# Substitutions in a minibinder against a Rhizobium FCD domain-containing protein

A tryptophan, with its broad indole ring, marked one end of the binding site on the target, an FCD domain-containing protein from Rhizobium. From there, a helical surface of acidic and nonpolar side chains ran to a histidine and a tyrosine. The 81-residue minibinder met this surface with its second and third helices. All structures and binding changes described here were computed predictions, not experimental observations.

Target sequence: MAEKEASSESFQIGLKSLLDRHPELRPYVPVASRWTELIETYGDALMAKAKWQSDTSDHEMILDHYVAVCDELEATLLANFRAEGW

Starting binder sequence: SRRIARVMELIESLKEKLPEDDPSYPILSRLYQVAEAAEEILEAVEADPGGPDAERDREAAARFLEAAEKFTALLARFIAQ

A model of the two together, with the target as the first chain:
Amino acid sequence: MAEKEASSESFQIGLKSLLDRHPELRPYVPVASRWTELIETYGDALMAKAKWQSDTSDHEMILDHYVAVCDELEATLLANFRAEGW
Amino acid sequence: SRRIARVMELIESLKEKLPEDDPSYPILSRLYQVAEAAEEILEAVEADPGGPDAERDREAAARFLEAAEKFTALLARFIAQ
Repeated sequence: MAEKEASSESFQIGLKSLLDRHPELRPYVPVASRWTELIETYGDALMAKAKWQSDTSDHEMILDHYVAVCDELEATLLANFRAEGW
Repeated sequence: SRRIARVMELIESLKEKLPEDDPSYPILSRLYQVAEAAEEILEAVEADPGGPDAERDREAAARFLEAAEKFTALLARFIAQ
């Protein structure tokens, strides 16, 4: 099993980004634990995007892929918050 | 469930194609955990199908499974290229 430290960091990155982009969600943070794994997935996707944004090589197609994954994860998480009453 | 088993098998096969330092590797590991969460919820619902949270829990499991399927498919299309 992967280290819990990695899960905690991924969750913090994902949640922070979501709340920074959508500050109206802050009152709903207590319900975010219902889908911790998706928030962690979002954090990992954000880290992957950041890796390829910093890469000076010609991997534009790879970066576009991770941008799309991040955008879709964000949309999915927003839909989950809406289902909880947001 | 057969959908959960299918997506978990696909995730495992995609991880075998990737070097462990590929950023999709940890993303696929997380999607496996999302599928496991859906399975755990459905198992609990099947043990108490008349329970007060059964309908809400089925909806939650469906959302987890749909997410696991969608994002695994996104990664699979890229890995296959």

Each design carried one substitution in the parent sequence, meaning the best sequence up to that point.

## Phe78Asp

Against the parent sequence, Phe78Asp lost on predicted binding and was set aside. Phe78, in binder helix 3, had rested against the target's Ile62 and His65, whereas the aspartate design could not be placed reliably. A short, charged side chain was probably a poor substitute for the ring on that surface.

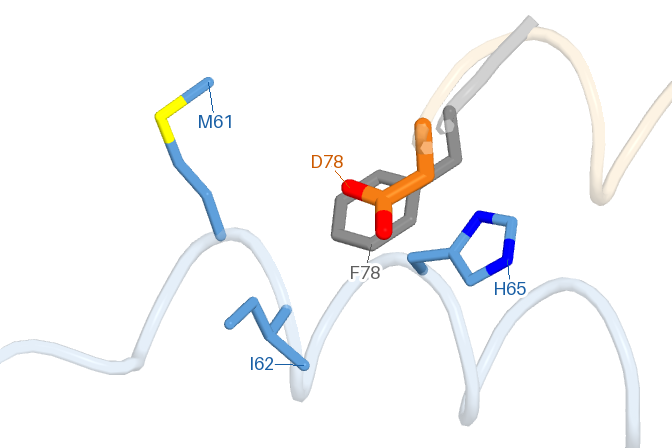
Phe78Asp, with the old side chain in gray, the new one in orange, and target Met61, Ile62 and His65 in blue. In every panel, a dashed line is a polar contact in that particular model; the text goes by what most predictions agree on, which may be fewer bonds.

## Gln33Tyr

Predicted binding after Gln33Tyr was weaker, so glutamine stayed. Gln33, in helix 2, had grazed the target's Glu37 and Glu40, and tyrosine grazed only Glu37. Binder Pro23 gained a contact with target Trp52. These small shifts did not explain the loss.

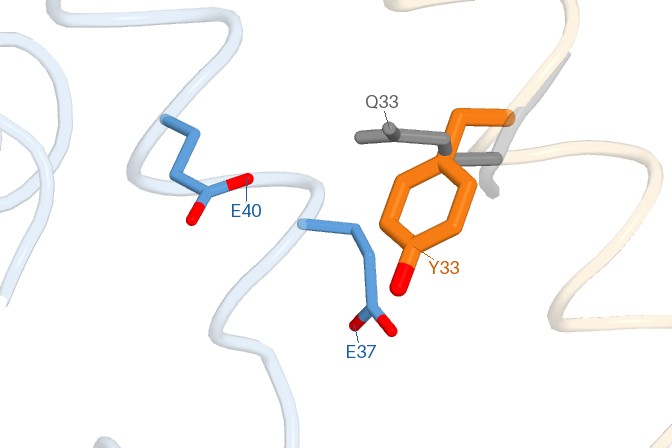
Gln33Tyr beside target Glu37 and Glu40.

## Lys70Ile

With Lys70Ile, the complex was expected to be far less stable, and the substitution was dropped. Lys70, in helix 3, had formed a salt bridge with target Glu72 and a hydrogen bond to target Thr76. An isoleucine side chain can make neither, a plausible cause, although this design gave no dependable structure to inspect.

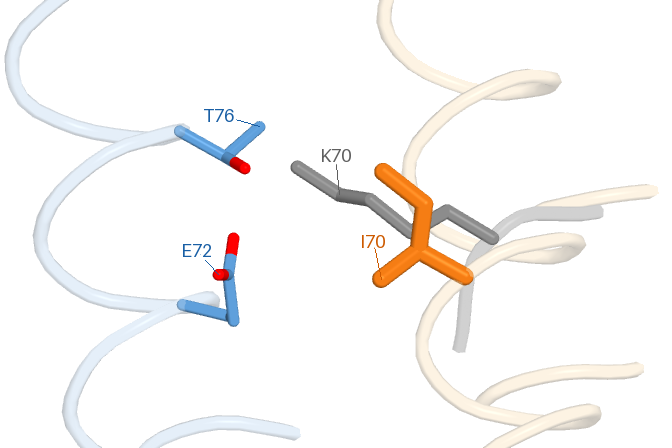
Lys70Ile with target Glu72 and Thr76.

## Phe78Ser

Phe78Ser fell behind the parent sequence in predicted binding and was not kept. Serine still met target His65 but no longer reached Ile62, suggesting that it was too small. Packing also shifted along helix 3, where, among other changes, binder Ala67 left target Leu38 and binder Phe71 left target Thr76.

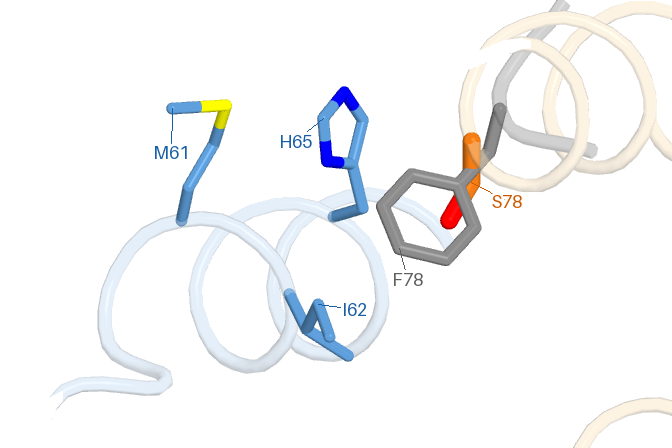
Phe78Ser near target Met61, Ile62 and His65.

## Phe78Ile

Modelled binding after Phe78Ile was weaker, and phenylalanine remained. Isoleucine also held target His65 and lost Ile62, and a new salt bridge between binder Arg56 and target Glu84 did not compensate. Being nonpolar was apparently not enough here without the reach and flat face of the ring.

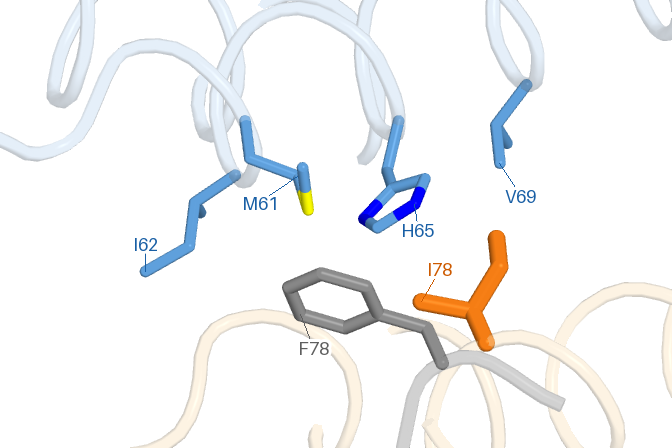
Phe78Ile among target Met61, Ile62, His65 and Val69.

## Ala60Gln

Once the binder acquired Ala60Gln, the complex was predicted to be far more stable. Ala60, in helix 3, had made no lasting contact with the target. Glutamine hydrogen-bonded to the backbone of target Arg34 and lay against Trp35, the tryptophan at the end of the site. Nearby, binder Arg63 gained contact with the same ring and a hydrogen bond to target Asn80.

The longer side chain probably bridged a gap that alanine could not, offering an amide to the backbone and a stem for packing. This design became the parent sequence.

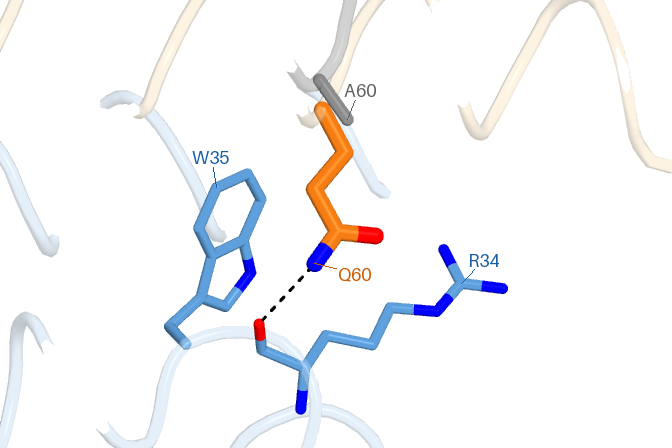
Ala60Gln beside target Arg34 and Trp35.

## Arg56Trp

Against the new parent sequence, Arg56Trp lost on predicted binding and was discarded. Arg56, in helix 3, had leaned on target Arg34 despite their shared positive charge. Tryptophan only brushed target Arg34 and Glu84, while binder Gln60 lost its backbone hydrogen bond and both Gln60 and Arg63 left target Trp35. Disturbing these neighbours may have cost more than removing the repulsion saved.

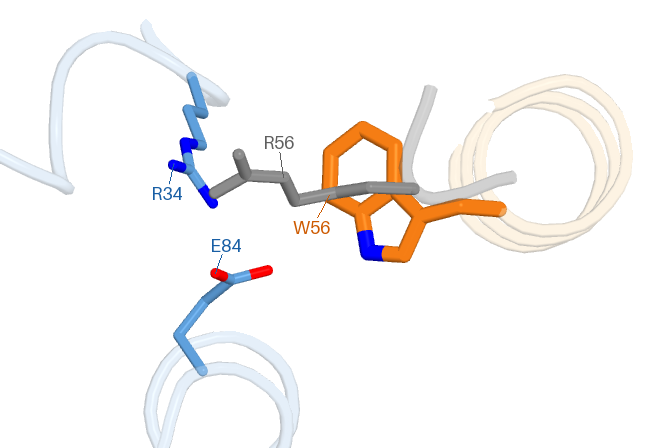
Arg56Trp with target Arg34 and Glu84.

## Ile27Lys

Computed binding after Ile27Lys was far weaker, so isoleucine stayed. Ile27, in helix 2, had nestled against target Asp44, Ala45 and Tyr66, and no reliable arrangement emerged for lysine. Despite the nearby aspartate, the position probably needed compact nonpolar packing, since a charged group is costly to remove from water.

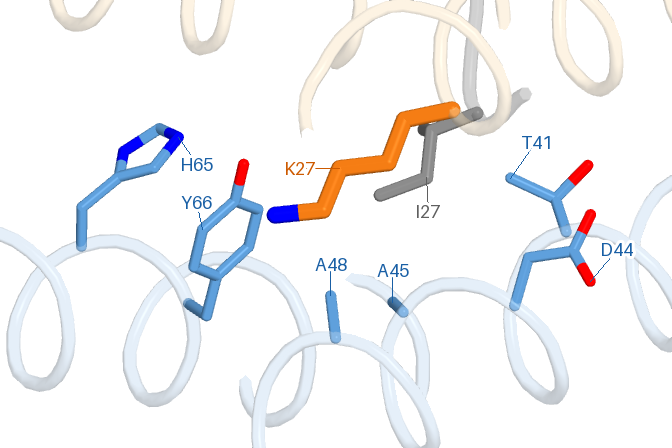
Ile27Lys, laid onto the earlier design's pose, with target Thr41, Asp44, Ala45, Ala48, His65 and Tyr66.

## Lys70Thr

With Lys70Thr, the modelled complex was less stable, and the parent sequence stood. Threonine, short and uncharged, lost lysine's links to target Glu72 and Thr76 and found no consistent partner. Binder Gln60 and Arg63 also slipped off target Trp35, so the cost may not have been purely local.

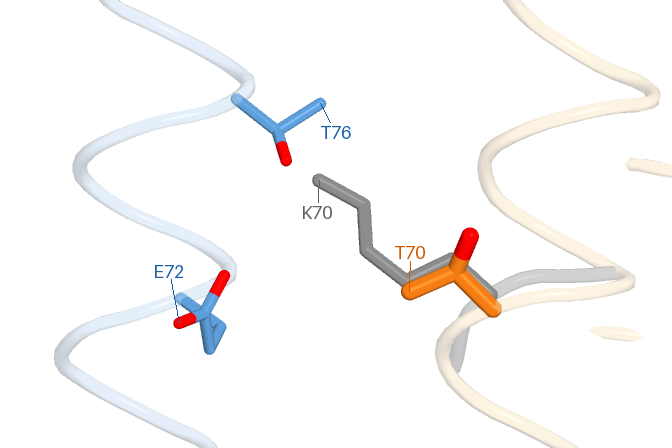
Lys70Thr near target Glu72 and Thr76.

## Lys70Leu

Lys70Leu trailed the parent sequence in predicted binding and was also dropped. Leucine preserved the packing against target Glu72, but not the salt bridge or the hydrogen bond to Thr76, and contacts with target Trp35 again thinned. Together, the replacements at this position suggested that lysine's charged tip mattered beyond its hydrocarbon stem.

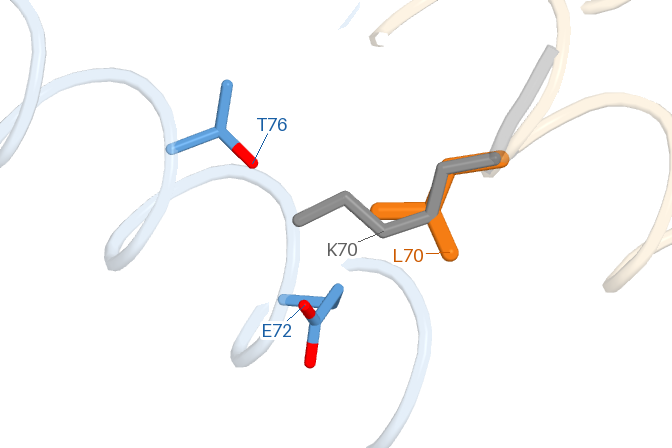
Lys70Leu beside target Glu72 and Thr76.

## Gln33Arg

Predicted binding after Gln33Arg was about the same, and glutamine was retained. Although target Glu37 and Glu40 lay nearby, arginine merely skimmed Glu37 and formed no salt bridge. Binder Arg63 lost its hydrogen bond to target Asn80. An opposite charge at the rim seemed to offer little without a direct pairing.

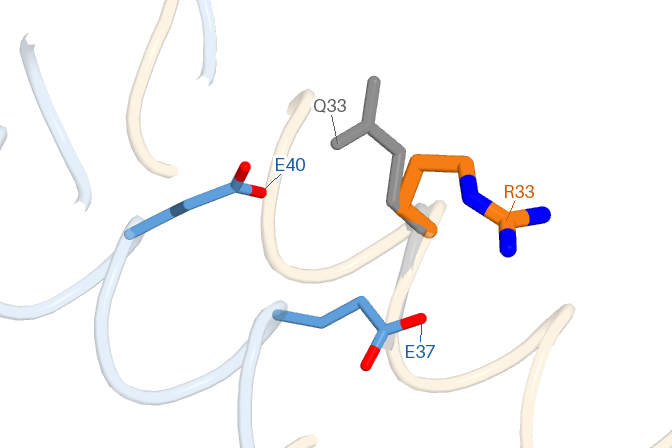
Gln33Arg with target Glu37 and Glu40.

## Phe71Tyr

With Phe71Tyr, the complex was expected to be far less stable, so the substitution was rejected. Phe71, in helix 3, had sat against target Glu72, Leu73 and Thr76. Tyrosine kept those contacts and added hydrogen bonds to Thr76 and to the backbone of Glu72 and Leu73, while binder Arg63 lost target Trp35 and Asn80. The new bonds may not have repaid the cost of fitting a hydroxyl into a snug space.

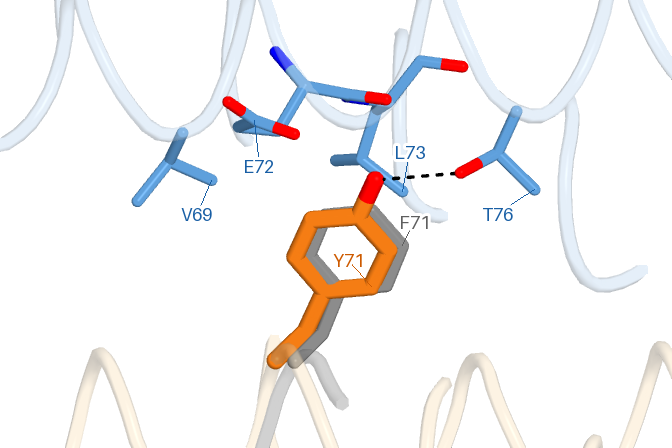
Phe71Tyr among target Val69, Glu72, Leu73 and Thr76.

## Phe71Trp

Against the parent sequence, Phe71Trp lost heavily on predicted binding, and phenylalanine again stayed. The indole reached target Leu38 and Thr41, kept Leu73 and Thr76, and hydrogen-bonded to Thr76, but left Glu72. Binder Arg63 again lost target Trp35 and Asn80. Both larger, more polar rings may have disturbed the seating of helix 3.

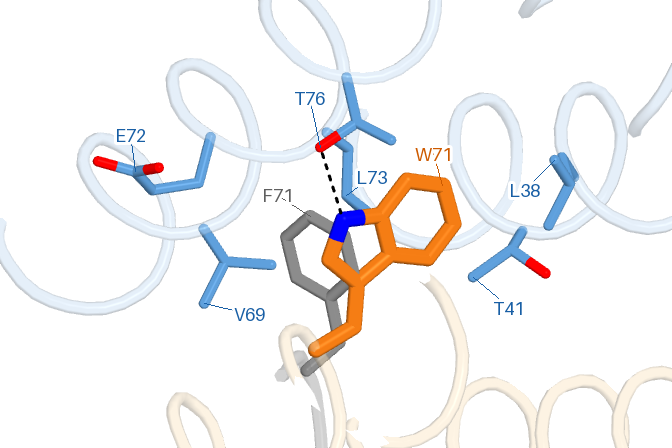
Phe71Trp with target Leu38, Thr41, Val69, Glu72, Leu73 and Thr76.

## Pro26Ile

Modelled binding after Pro26Ile was stronger. Pro26, in helix 2, had scarcely reached target Asp44, whereas isoleucine settled against it, and binder Pro23 gained contact with target Tyr66. Fuller packing was a likely reason, and removing a proline may also have eased the helix. Ile26 joined Gln60 in the parent sequence.

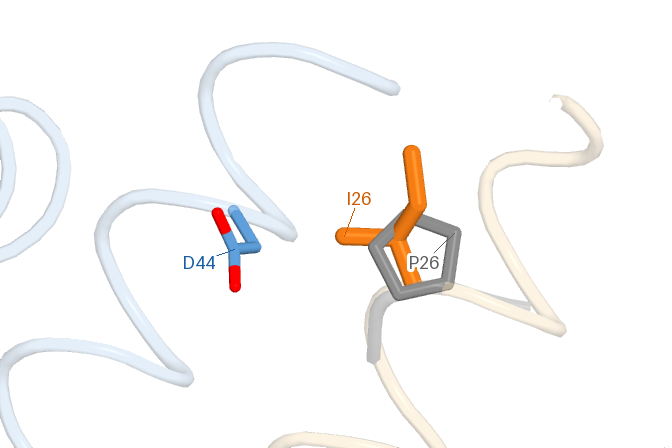
Pro26Ile beside target Asp44.

## Phe64Leu

Once the binder acquired Phe64Leu, the complex was predicted to be more stable. Both side chains at this helix 3 position lay against target Trp35, and with leucine, binder Arg56 gained a salt bridge to target Glu84. The smaller residue may have allowed a closer fit around the indole, though the local contacts did not show this. Leu64 was carried forward.

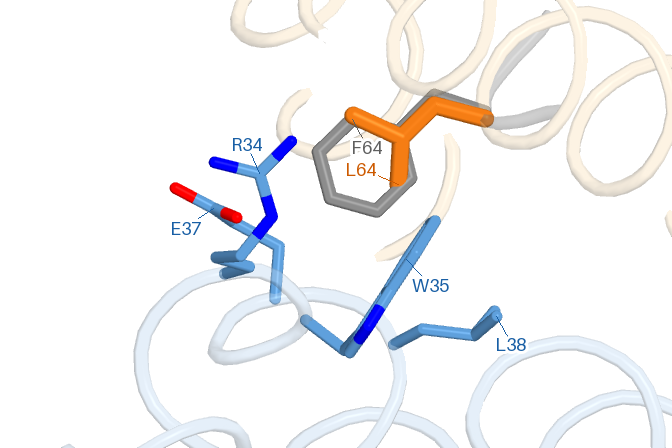
Phe64Leu among target Arg34, Trp35, Glu37 and Leu38.

## Ser24Asp

Ser24Asp roughly tied with the parent sequence on predicted binding and was not adopted. Ser24, in helix 2, had hydrogen-bonded to target Tyr66 through both backbone and side chain. Aspartate bonded to target His65 and Tyr66 and pressed against the tyrosine, but the backbone bond disappeared and binder Ile27 left target Asp44. Gains and losses apparently cancelled.

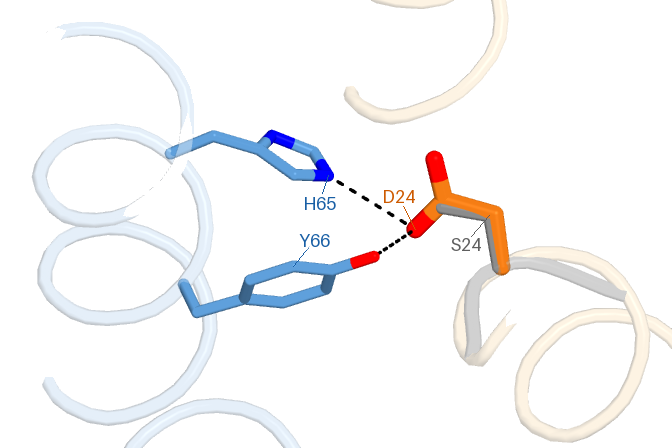
Ser24Asp with target His65 and Tyr66.

## Ser13Ala

Computed binding after Ser13Ala was essentially unchanged, and serine stayed. Neither residue at this helix 1 position kept up any contact with the target, which fitted the neutral outcome.

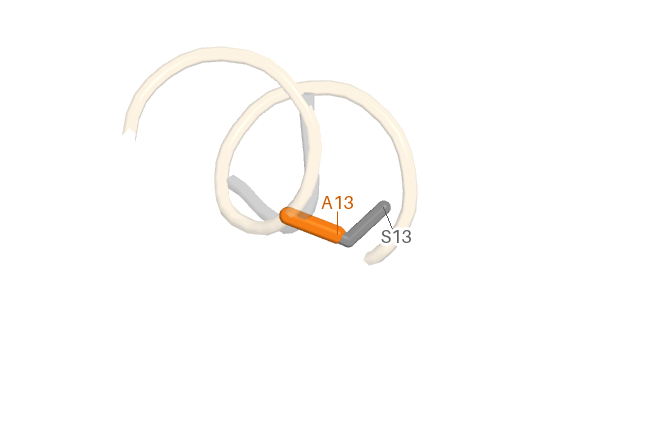
Ser13Ala, with no target residue close enough to be drawn.

## Pro26Ile, Ala60Gln and Phe64Leu together

The best design overall carried these three substitutions and was predicted to bind far better than the starting sequence, with a confidently modelled interface.

Final binder sequence: SRRIARVMELIESLKEKLPEDDPSYIILSRLYQVAEAAEEILEAVEADPGGPDAERDREQAARLLEAAEKFTALLARFIAQ

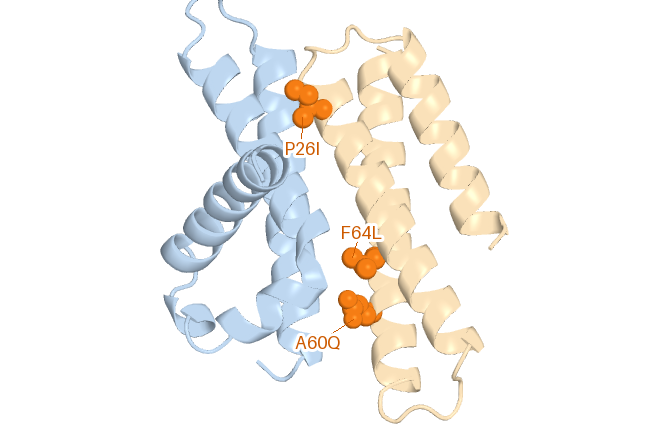
The whole final complex, with the target in pale blue, the binder in pale orange, and side chains that differ from the start as orange spheres.

## What the predictions favored

Around target Trp35, the predictions favored glutamine at binder position 60, long enough to reach the backbone of target Arg34, and leucine over phenylalanine at 64, with Arg56 and Arg63 alongside. Further along helix 3, they favored lysine at 70 for target Glu72 and Thr76, phenylalanine at 71 against target Leu73, and another phenylalanine at 78 spanning target Ile62 and His65.

On helix 2, they favored isoleucines at 26 and 27 against the surface around target Asp44, and accepted either serine or aspartate at 24 as a hydrogen-bonding partner for target Tyr66. Binder Arg30 formed salt bridges with target Glu40 and Asp44, although no substitution tested it.

The choices to avoid were lysine at 27, tyrosine at 33, tryptophan at 56, uncharged replacements at 70, larger rings at 71 and smaller side chains at 78. Predicted binding tended to improve when a substitution added contacts while leaving the existing ones intact.